# Nanobody swaps against the PH domain of rat PLEKHH3

The target is the PH domain of rat pleckstrin homology domain-containing family H member 3.

Target sequence: DVIVKGWLYREPRGGGARPWLLPRRAWFVLTRDSLDQFSSSGKGARRLGSLVLTSLCSVTGPERRPKETGLWSVTVSGRKHSIRLCSPRQAEAERWGVALREVIA

Starting nanobody, numbered sequentially along the chain: EVQLVESGGGVVQPGRSLRLSCAASGFTFSDYLMHWVRQAPGKGLEWIGNIYKGAPPYYNPSLKSLVTISRDDSTNTLYLQMNSLRAEDTAIYYCARQDDGEPDRDYWGKGTLVTVSS

In silico complex, binder last:
């Protein structure tokens, strides 16, 4: 079941192709099993990314960096890859950070 | 359609101040994070800062003392105040709205040229 969902900013796609791209919005969905990113909030939305959540994952942030154009960033890391989610609002980023930490605890 | 139109550029002498404006239309301006970005001749893009409703603006640390970003959601207008301009501030200045994911691209204005020259 969905724990929290909403529009947040994500790290730009593509390694070094567009390093100055502003972070893009995506529809994030947190469940007890995964953190998923989608292109829209409706049924049939294209999945942009997914991270399986286990107690071996870690969560860092929220923190601000010029690299994310000063957005409050929360990073969820697994063994092979990570997802970074961002918000211009500190309280919003903190809510996601708390929820993520509760899932992986 | 999303439109962003910058204005206020021109030739100014060093040490002077200049206020740039960005008129937004085609979307609910107050819902979006807005940015200023500039590009000096022969250089890459340099992010200046951003502003979201209900939050203080955030700035590129190297430019923090020189610029102030503000917005007026009632007139759908974004502002960039630049003070104590120097020749190195010569650039095309753009406002930008973050892409909302579809299509996957940024929305930028055409830019307004600021030339700081004695």

All structures and binding effects here are computed, not measured.

## Design 1

Problem: Binder L33 rests against target Y9 and L71, and binder A55 grazes target P88. I only have budget for predicted improvements. Does L to V at position 33, with A to M at position 55, qualify?

Solution: It doesn't; predicted binding goes down, so the starting design stays. No reliable pose emerges. Valine may be too short here, but either swap could be responsible.

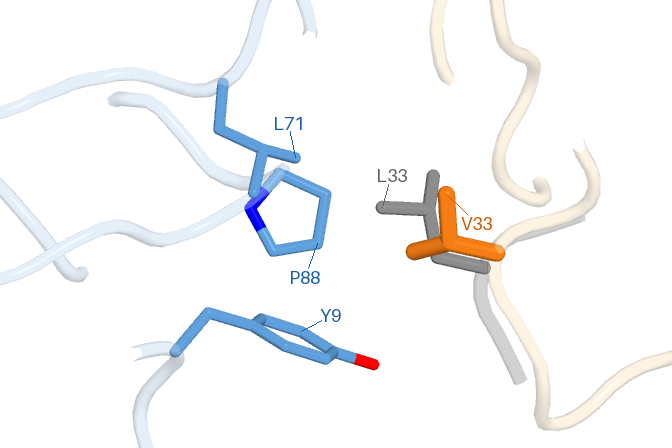
L to V at position 33 near target Y9 and L71, with the old side chain gray, the new one orange and target residues blue. These views use one predicted model apiece and draw its polar contacts as dashes; the text goes by what most predictions agree on, which may be fewer bonds.

## Design 2

Problem: Binder Y58 lies against target R64, T69 and G70, while binder D106 touches target L22 and salt-bridges R24. My colleague expects weaker binding from Y to L at position 58 plus D to F at position 106. Does the prediction agree?

Solution: Yes, it does. The pose is uncertain, but losing the aromatic ring, the charge pair or both could explain the drop.

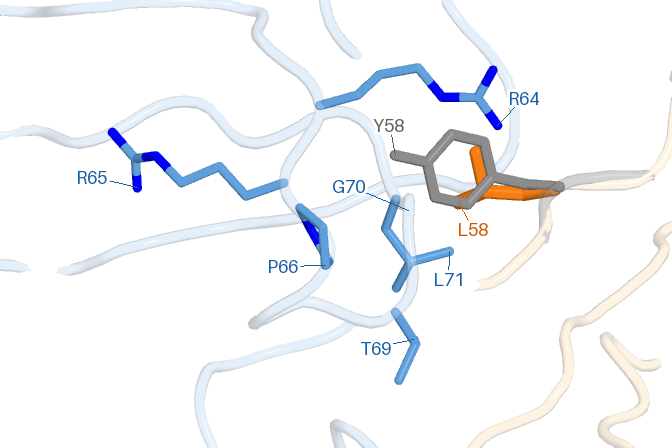
Y to L at position 58, overlaid on the earlier pose near target R64, T69 and G70.

## Design 3

Problem: Binder Y58 meets the target's R64 to G70 loop, and binder A96 skims target L22. Is Y to E at position 58, with A to F at position 96, predicted to strengthen or weaken binding?

Solution: It is predicted to weaken it, with no dependable pose. Glutamate lacks tyrosine's flat packing surface, and phenylalanine may crowd position 96.

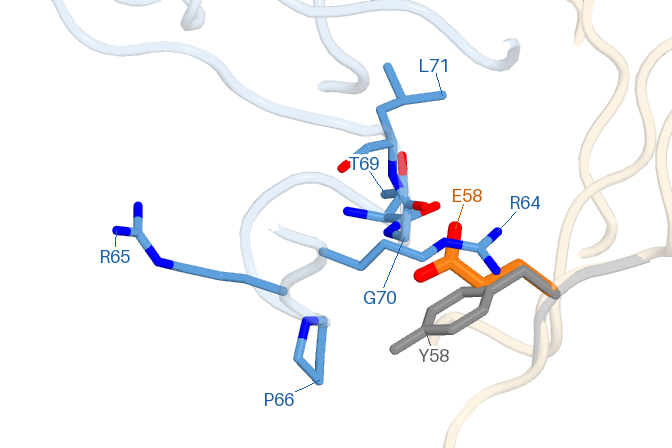
Y to E at position 58, overlaid on the earlier pose near target R64, T69 and G70.

## Design 4

Problem: Binder D104, in CDR3, forms a salt bridge with target R24. Say whether D to P at position 104 raises predicted binding.

Solution: It doesn't; predicted binding is flat, and the starting design stays. Proline only brushes target R24, and binder H35 leaves target T69. A new backbone hydrogen bond between binder K53 and target R89 may offset those losses.

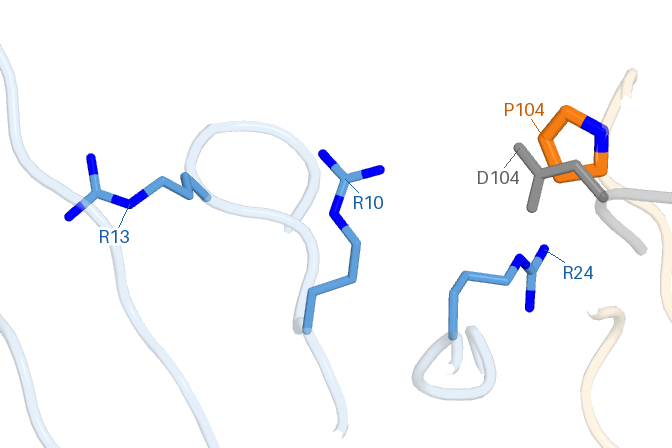
D to P at position 104 near target R10, R13 and R24.

## Design 5

Problem: Binder L33, in CDR1, nestles against target Y9 and L71. My budget covers only predicted gains. Does L to I at position 33 qualify?

Solution: It doesn't; computed binding falls, and the pose is unresolved. Isoleucine matches leucine in size but, like valine, branches next to the backbone, so shape probably matters here.

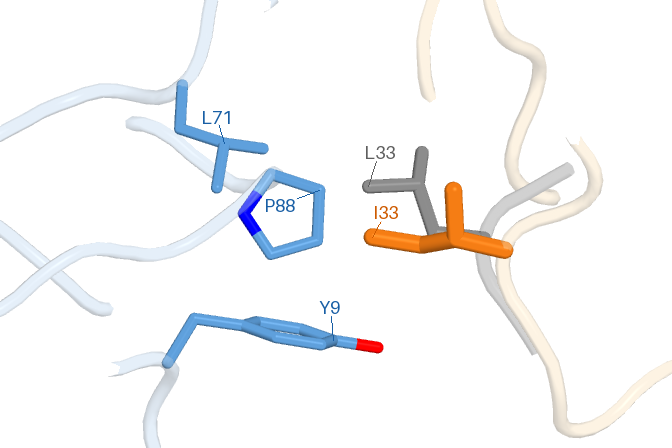
L to I at position 33 near target Y9, L71 and P88.

## Design 6

Problem: Binder Y58 contacts target R64, T69 and G70, and binder G101 just reaches target R25. Is my colleague right that Y to F at position 58, with G to D at position 101, lowers predicted binding?

Solution: Yes, predicted binding drops, with no trustworthy pose to inspect. Tyrosine's hydroxyl may matter, or CDR3 may need glycine's flexibility.

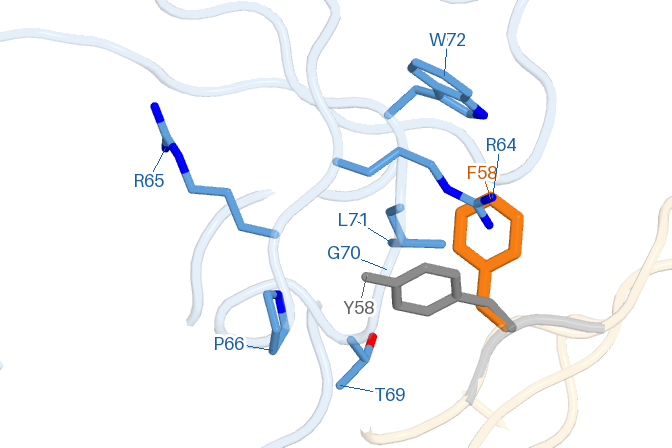
Y to F at position 58, overlaid on the earlier pose near target R64, T69 and G70.

## Design 7

Problem: Binder A55 grazes target P88, and binder Y58 leans on target R64, T69 and G70. Does A to K at position 55, with Y to S at position 58, strengthen or weaken modelled binding?

Solution: It is predicted to weaken it, and the binder cannot be placed reliably. Serine gives up the ring, while lysine may be repelled by target R89.

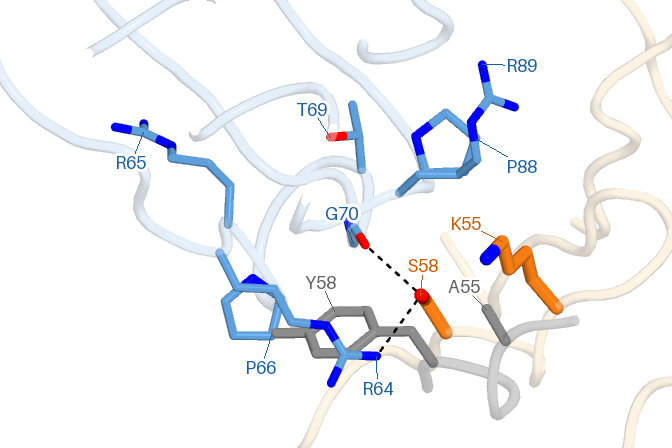
Y to S at position 58 and A to K at position 55 near target R64, T69, P88 and R89.

## Design 8

Problem: Binder Q98, in CDR3, sits against target Y9, L22 and P23. Say whether Q to W at position 98 raises predicted binding.

Solution: It doesn't; it lowers it, leaving the start as the best design so far. The new contacts are uncertain, but tryptophan's double ring may be too bulky.

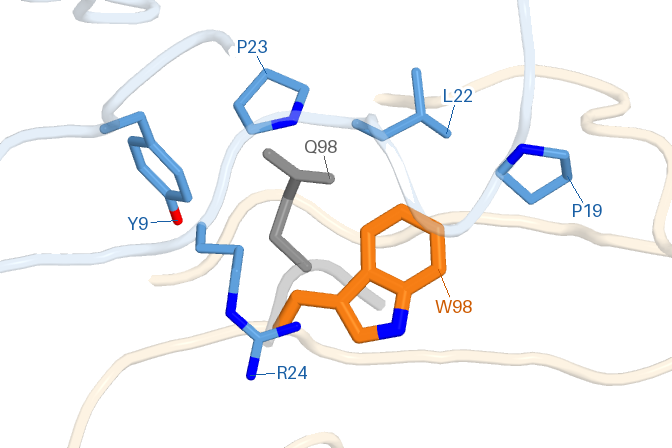
Q to W at position 98 near target Y9, L22 and P23.

## Design 9

Problem: Binder A55 hardly contacts target P88, and binder D104 pairs with target R24. I can only fund predicted improvements. Does A to E at position 55, with D to P at position 104, qualify?

Solution: It qualifies; predicted binding goes up, and both swaps carry forward. Binder E55, P104 and D100 now lie against target R89, R24 and R25 respectively, while binder H35 loses target T69. Proline alone is neutral, so glutamate probably helps, independently or with proline, by bringing negative charge near the arginine.

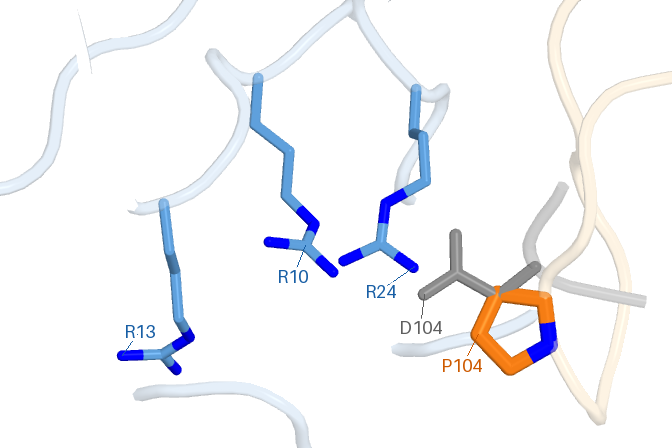
D to P at position 104 near target R10, R13 and R24.

## Design 10

Problem: In the best design so far, binder Q98 contacts target R24 and R25. Is it true, as my colleague thinks, that Q to P at position 98 weakens predicted binding?

Solution: No, it is predicted to bind more strongly, and the swap is kept. Proline meets target Y9, and binder D99 gains a backbone-to-backbone hydrogen bond with target R25. The rigid ring may hold CDR3 in a shape suited to that strand.

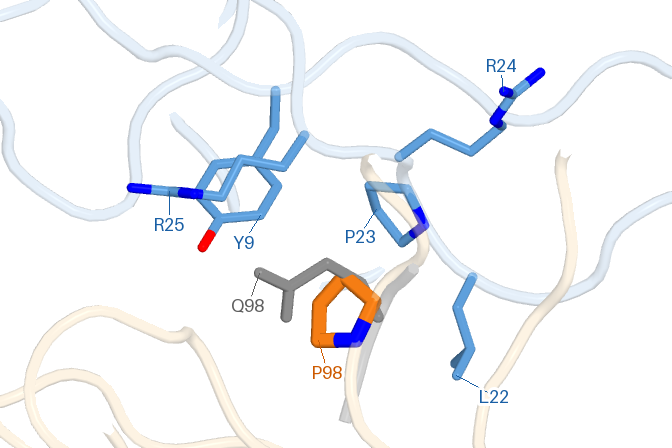
Q to P at position 98 near target Y9, R24 and R25.

## Design 11

Problem: In the current model, binder H35 touches target L22 and T69. Is H to L at position 35 predicted to strengthen or weaken binding?

Solution: It is predicted to weaken it greatly, so histidine stays. Leucine keeps only target L22, and binder Y58 also loses target T69. New contacts from binder A96 and W108 to target L22, and binder P98 to target P23, do not compensate. Histidine's polar ring may help seat the target's T69 loop.

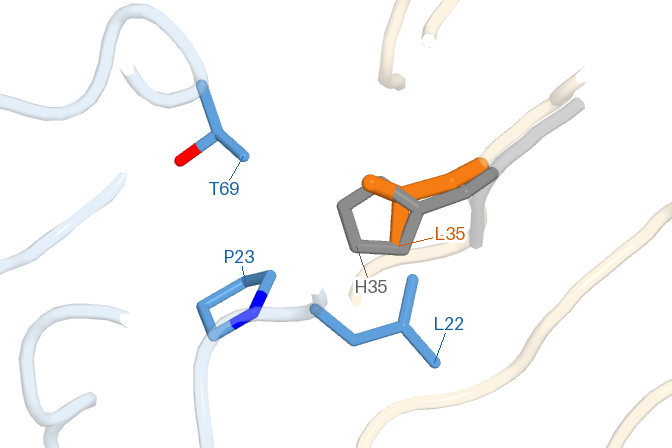
H to L at position 35 near target L22, P23 and T69.

## Design 12

Problem: Binder P98 rests on target Y9, and binder P104 now only skims target R24. Say whether P to F at position 98, with P to A at position 104, raises predicted binding.

Solution: It does, and both swaps carry forward. Binder F98 presses against target L22 and R24, binder A104 and D100 meet target R24, and binder W47 reaches target L22. Backbone pairing with target R25 shifts from binder D99 to F98 and D100, though D100 stops packing against that arginine. Removing the prolines may free the loop to follow the strand, and phenylalanine may fit where tryptophan is too large. Neither swap is tested alone.

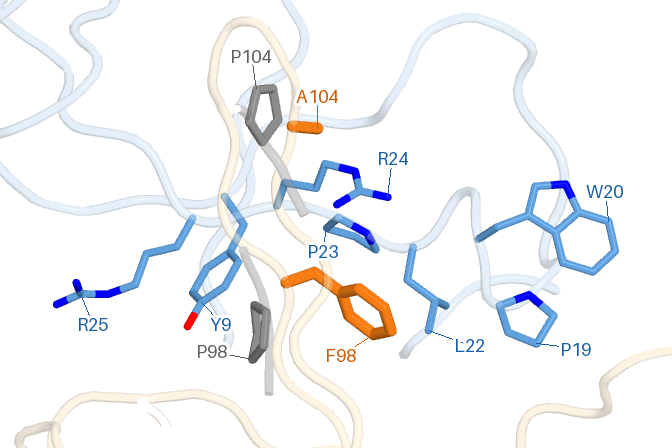
P to F at position 98 and P to A at position 104 near target L22, R24 and R25.

## Design 13

Problem: Binder D100 touches target R24 and A26 and hydrogen-bonds to R25 and Q37. Binder E102 salt-bridges target R46 and touches L48. With budget only for predicted gains, does D to E at position 100, plus E to P at position 102, qualify?

Solution: It doesn't; modelled binding goes down, and neither swap is kept. Binder E100 retains aspartate's contacts, but P102 keeps only target L48. The lost salt bridge or a stiffer loop may be responsible.

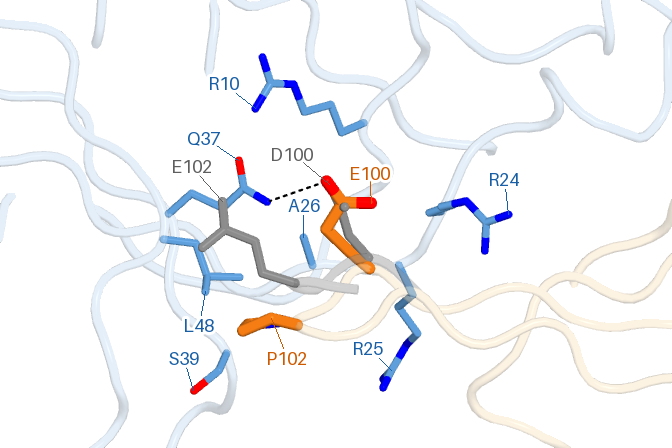
D to E at position 100 and E to P at position 102 near target R25, Q37 and L48.

## Design 14

Problem: Binder R105 lightly touches target R24. My colleague expects R to E at position 105 to weaken binding. Is that the prediction?

Solution: Yes, your colleague is right, and arginine stays. Glutamate gains a backbone hydrogen bond to target R24, so the contacts do not explain the decline.

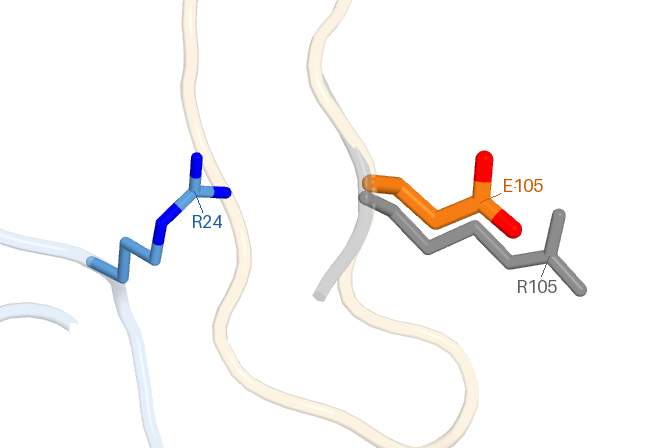
R to E at position 105 near target R24.

## Design 15

Problem: Binder D31 brushes target Y9 and R25, while binder E102 pairs with target R46 and touches L48. Does D to Q at position 31, with E to L at position 102, strengthen or weaken predicted binding?

Solution: Neither; predicted binding stays about the same, and the best design so far stands. Glutamine remains peripheral. Leucine lies against target R46 and L48 and makes a backbone hydrogen bond to R46, while binder D100 also reaches target L48. These contacts may make up for the lost salt bridge.

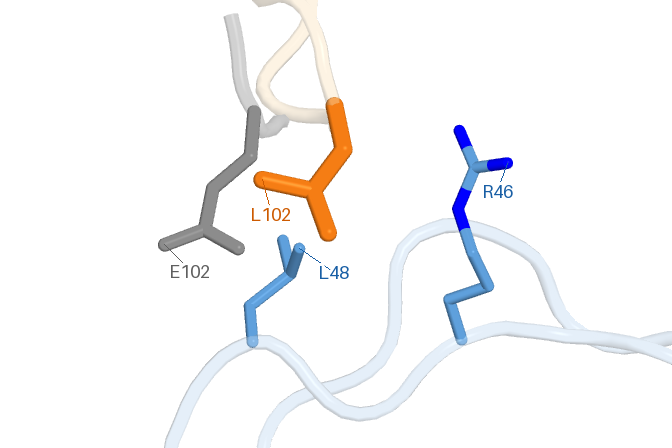
E to L at position 102 near target R46 and L48.

## Design 16

Problem: Binder E55, in CDR2, lies along target R89. Say whether E to D at position 55 raises predicted binding.

Solution: It doesn't; predicted binding falls sharply, so glutamate stays. Aspartate loses target R89 and merely grazes P88. The charge is unchanged, which suggests that reach matters.

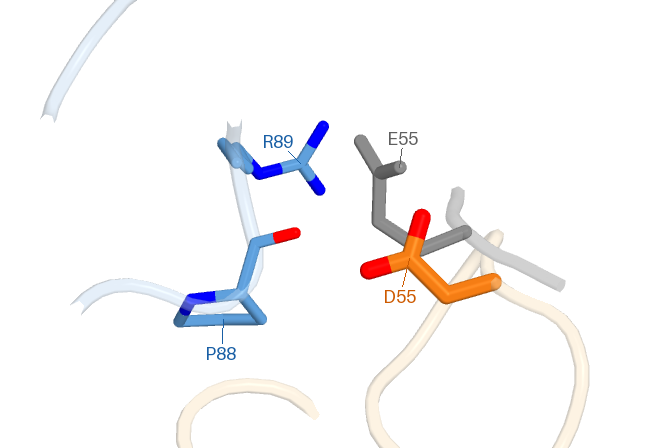
E to D at position 55 near target P88 and R89.

## What this target wants

The best overall is design 12: EVQLVESGGGVVQPGRSLRLSCAASGFTFSDYLMHWVRQAPGKGLEWIGNIYKGEPPYYNPSLKSLVTISRDDSTNTLYLQMNSLRAEDTAIYYCARFDDGEPARDYWGKGTLVTVSS

It differs from the start by A to E at position 55, Q to F at position 98 and D to A at position 104. Its predicted binding is far better, and its interface is confidently modelled.

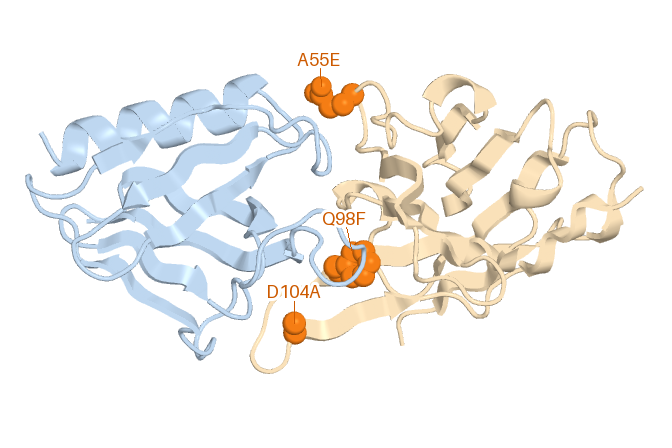
The final complex, with the target pale blue, the binder pale orange and side chains that differ from the start as orange spheres.

In CDR1 and CDR2, the predictions favor leucine at binder position 33 against target Y9 and L71, histidine at 35 beside target L22, and tyrosine at 58 on the target's T69 loop, although that tyrosine is only tested in paired swaps. At 55 they favor glutamate, long enough to reach target R89.

In CDR3, they favor backbone pairing with target R25, with phenylalanine at 98, aspartate at 100 and a small alanine at 104 around target R24. Position 102 appears to accept glutamate or leucine against target R46 and L48.

They disfavor branching next to the backbone at 33, leucine at 35, aspartate at 55 and tryptophan at 98. Although the site is rich in arginine, they also disfavor glutamate at 105: negative charge appears to help only where its position and reach suit the target.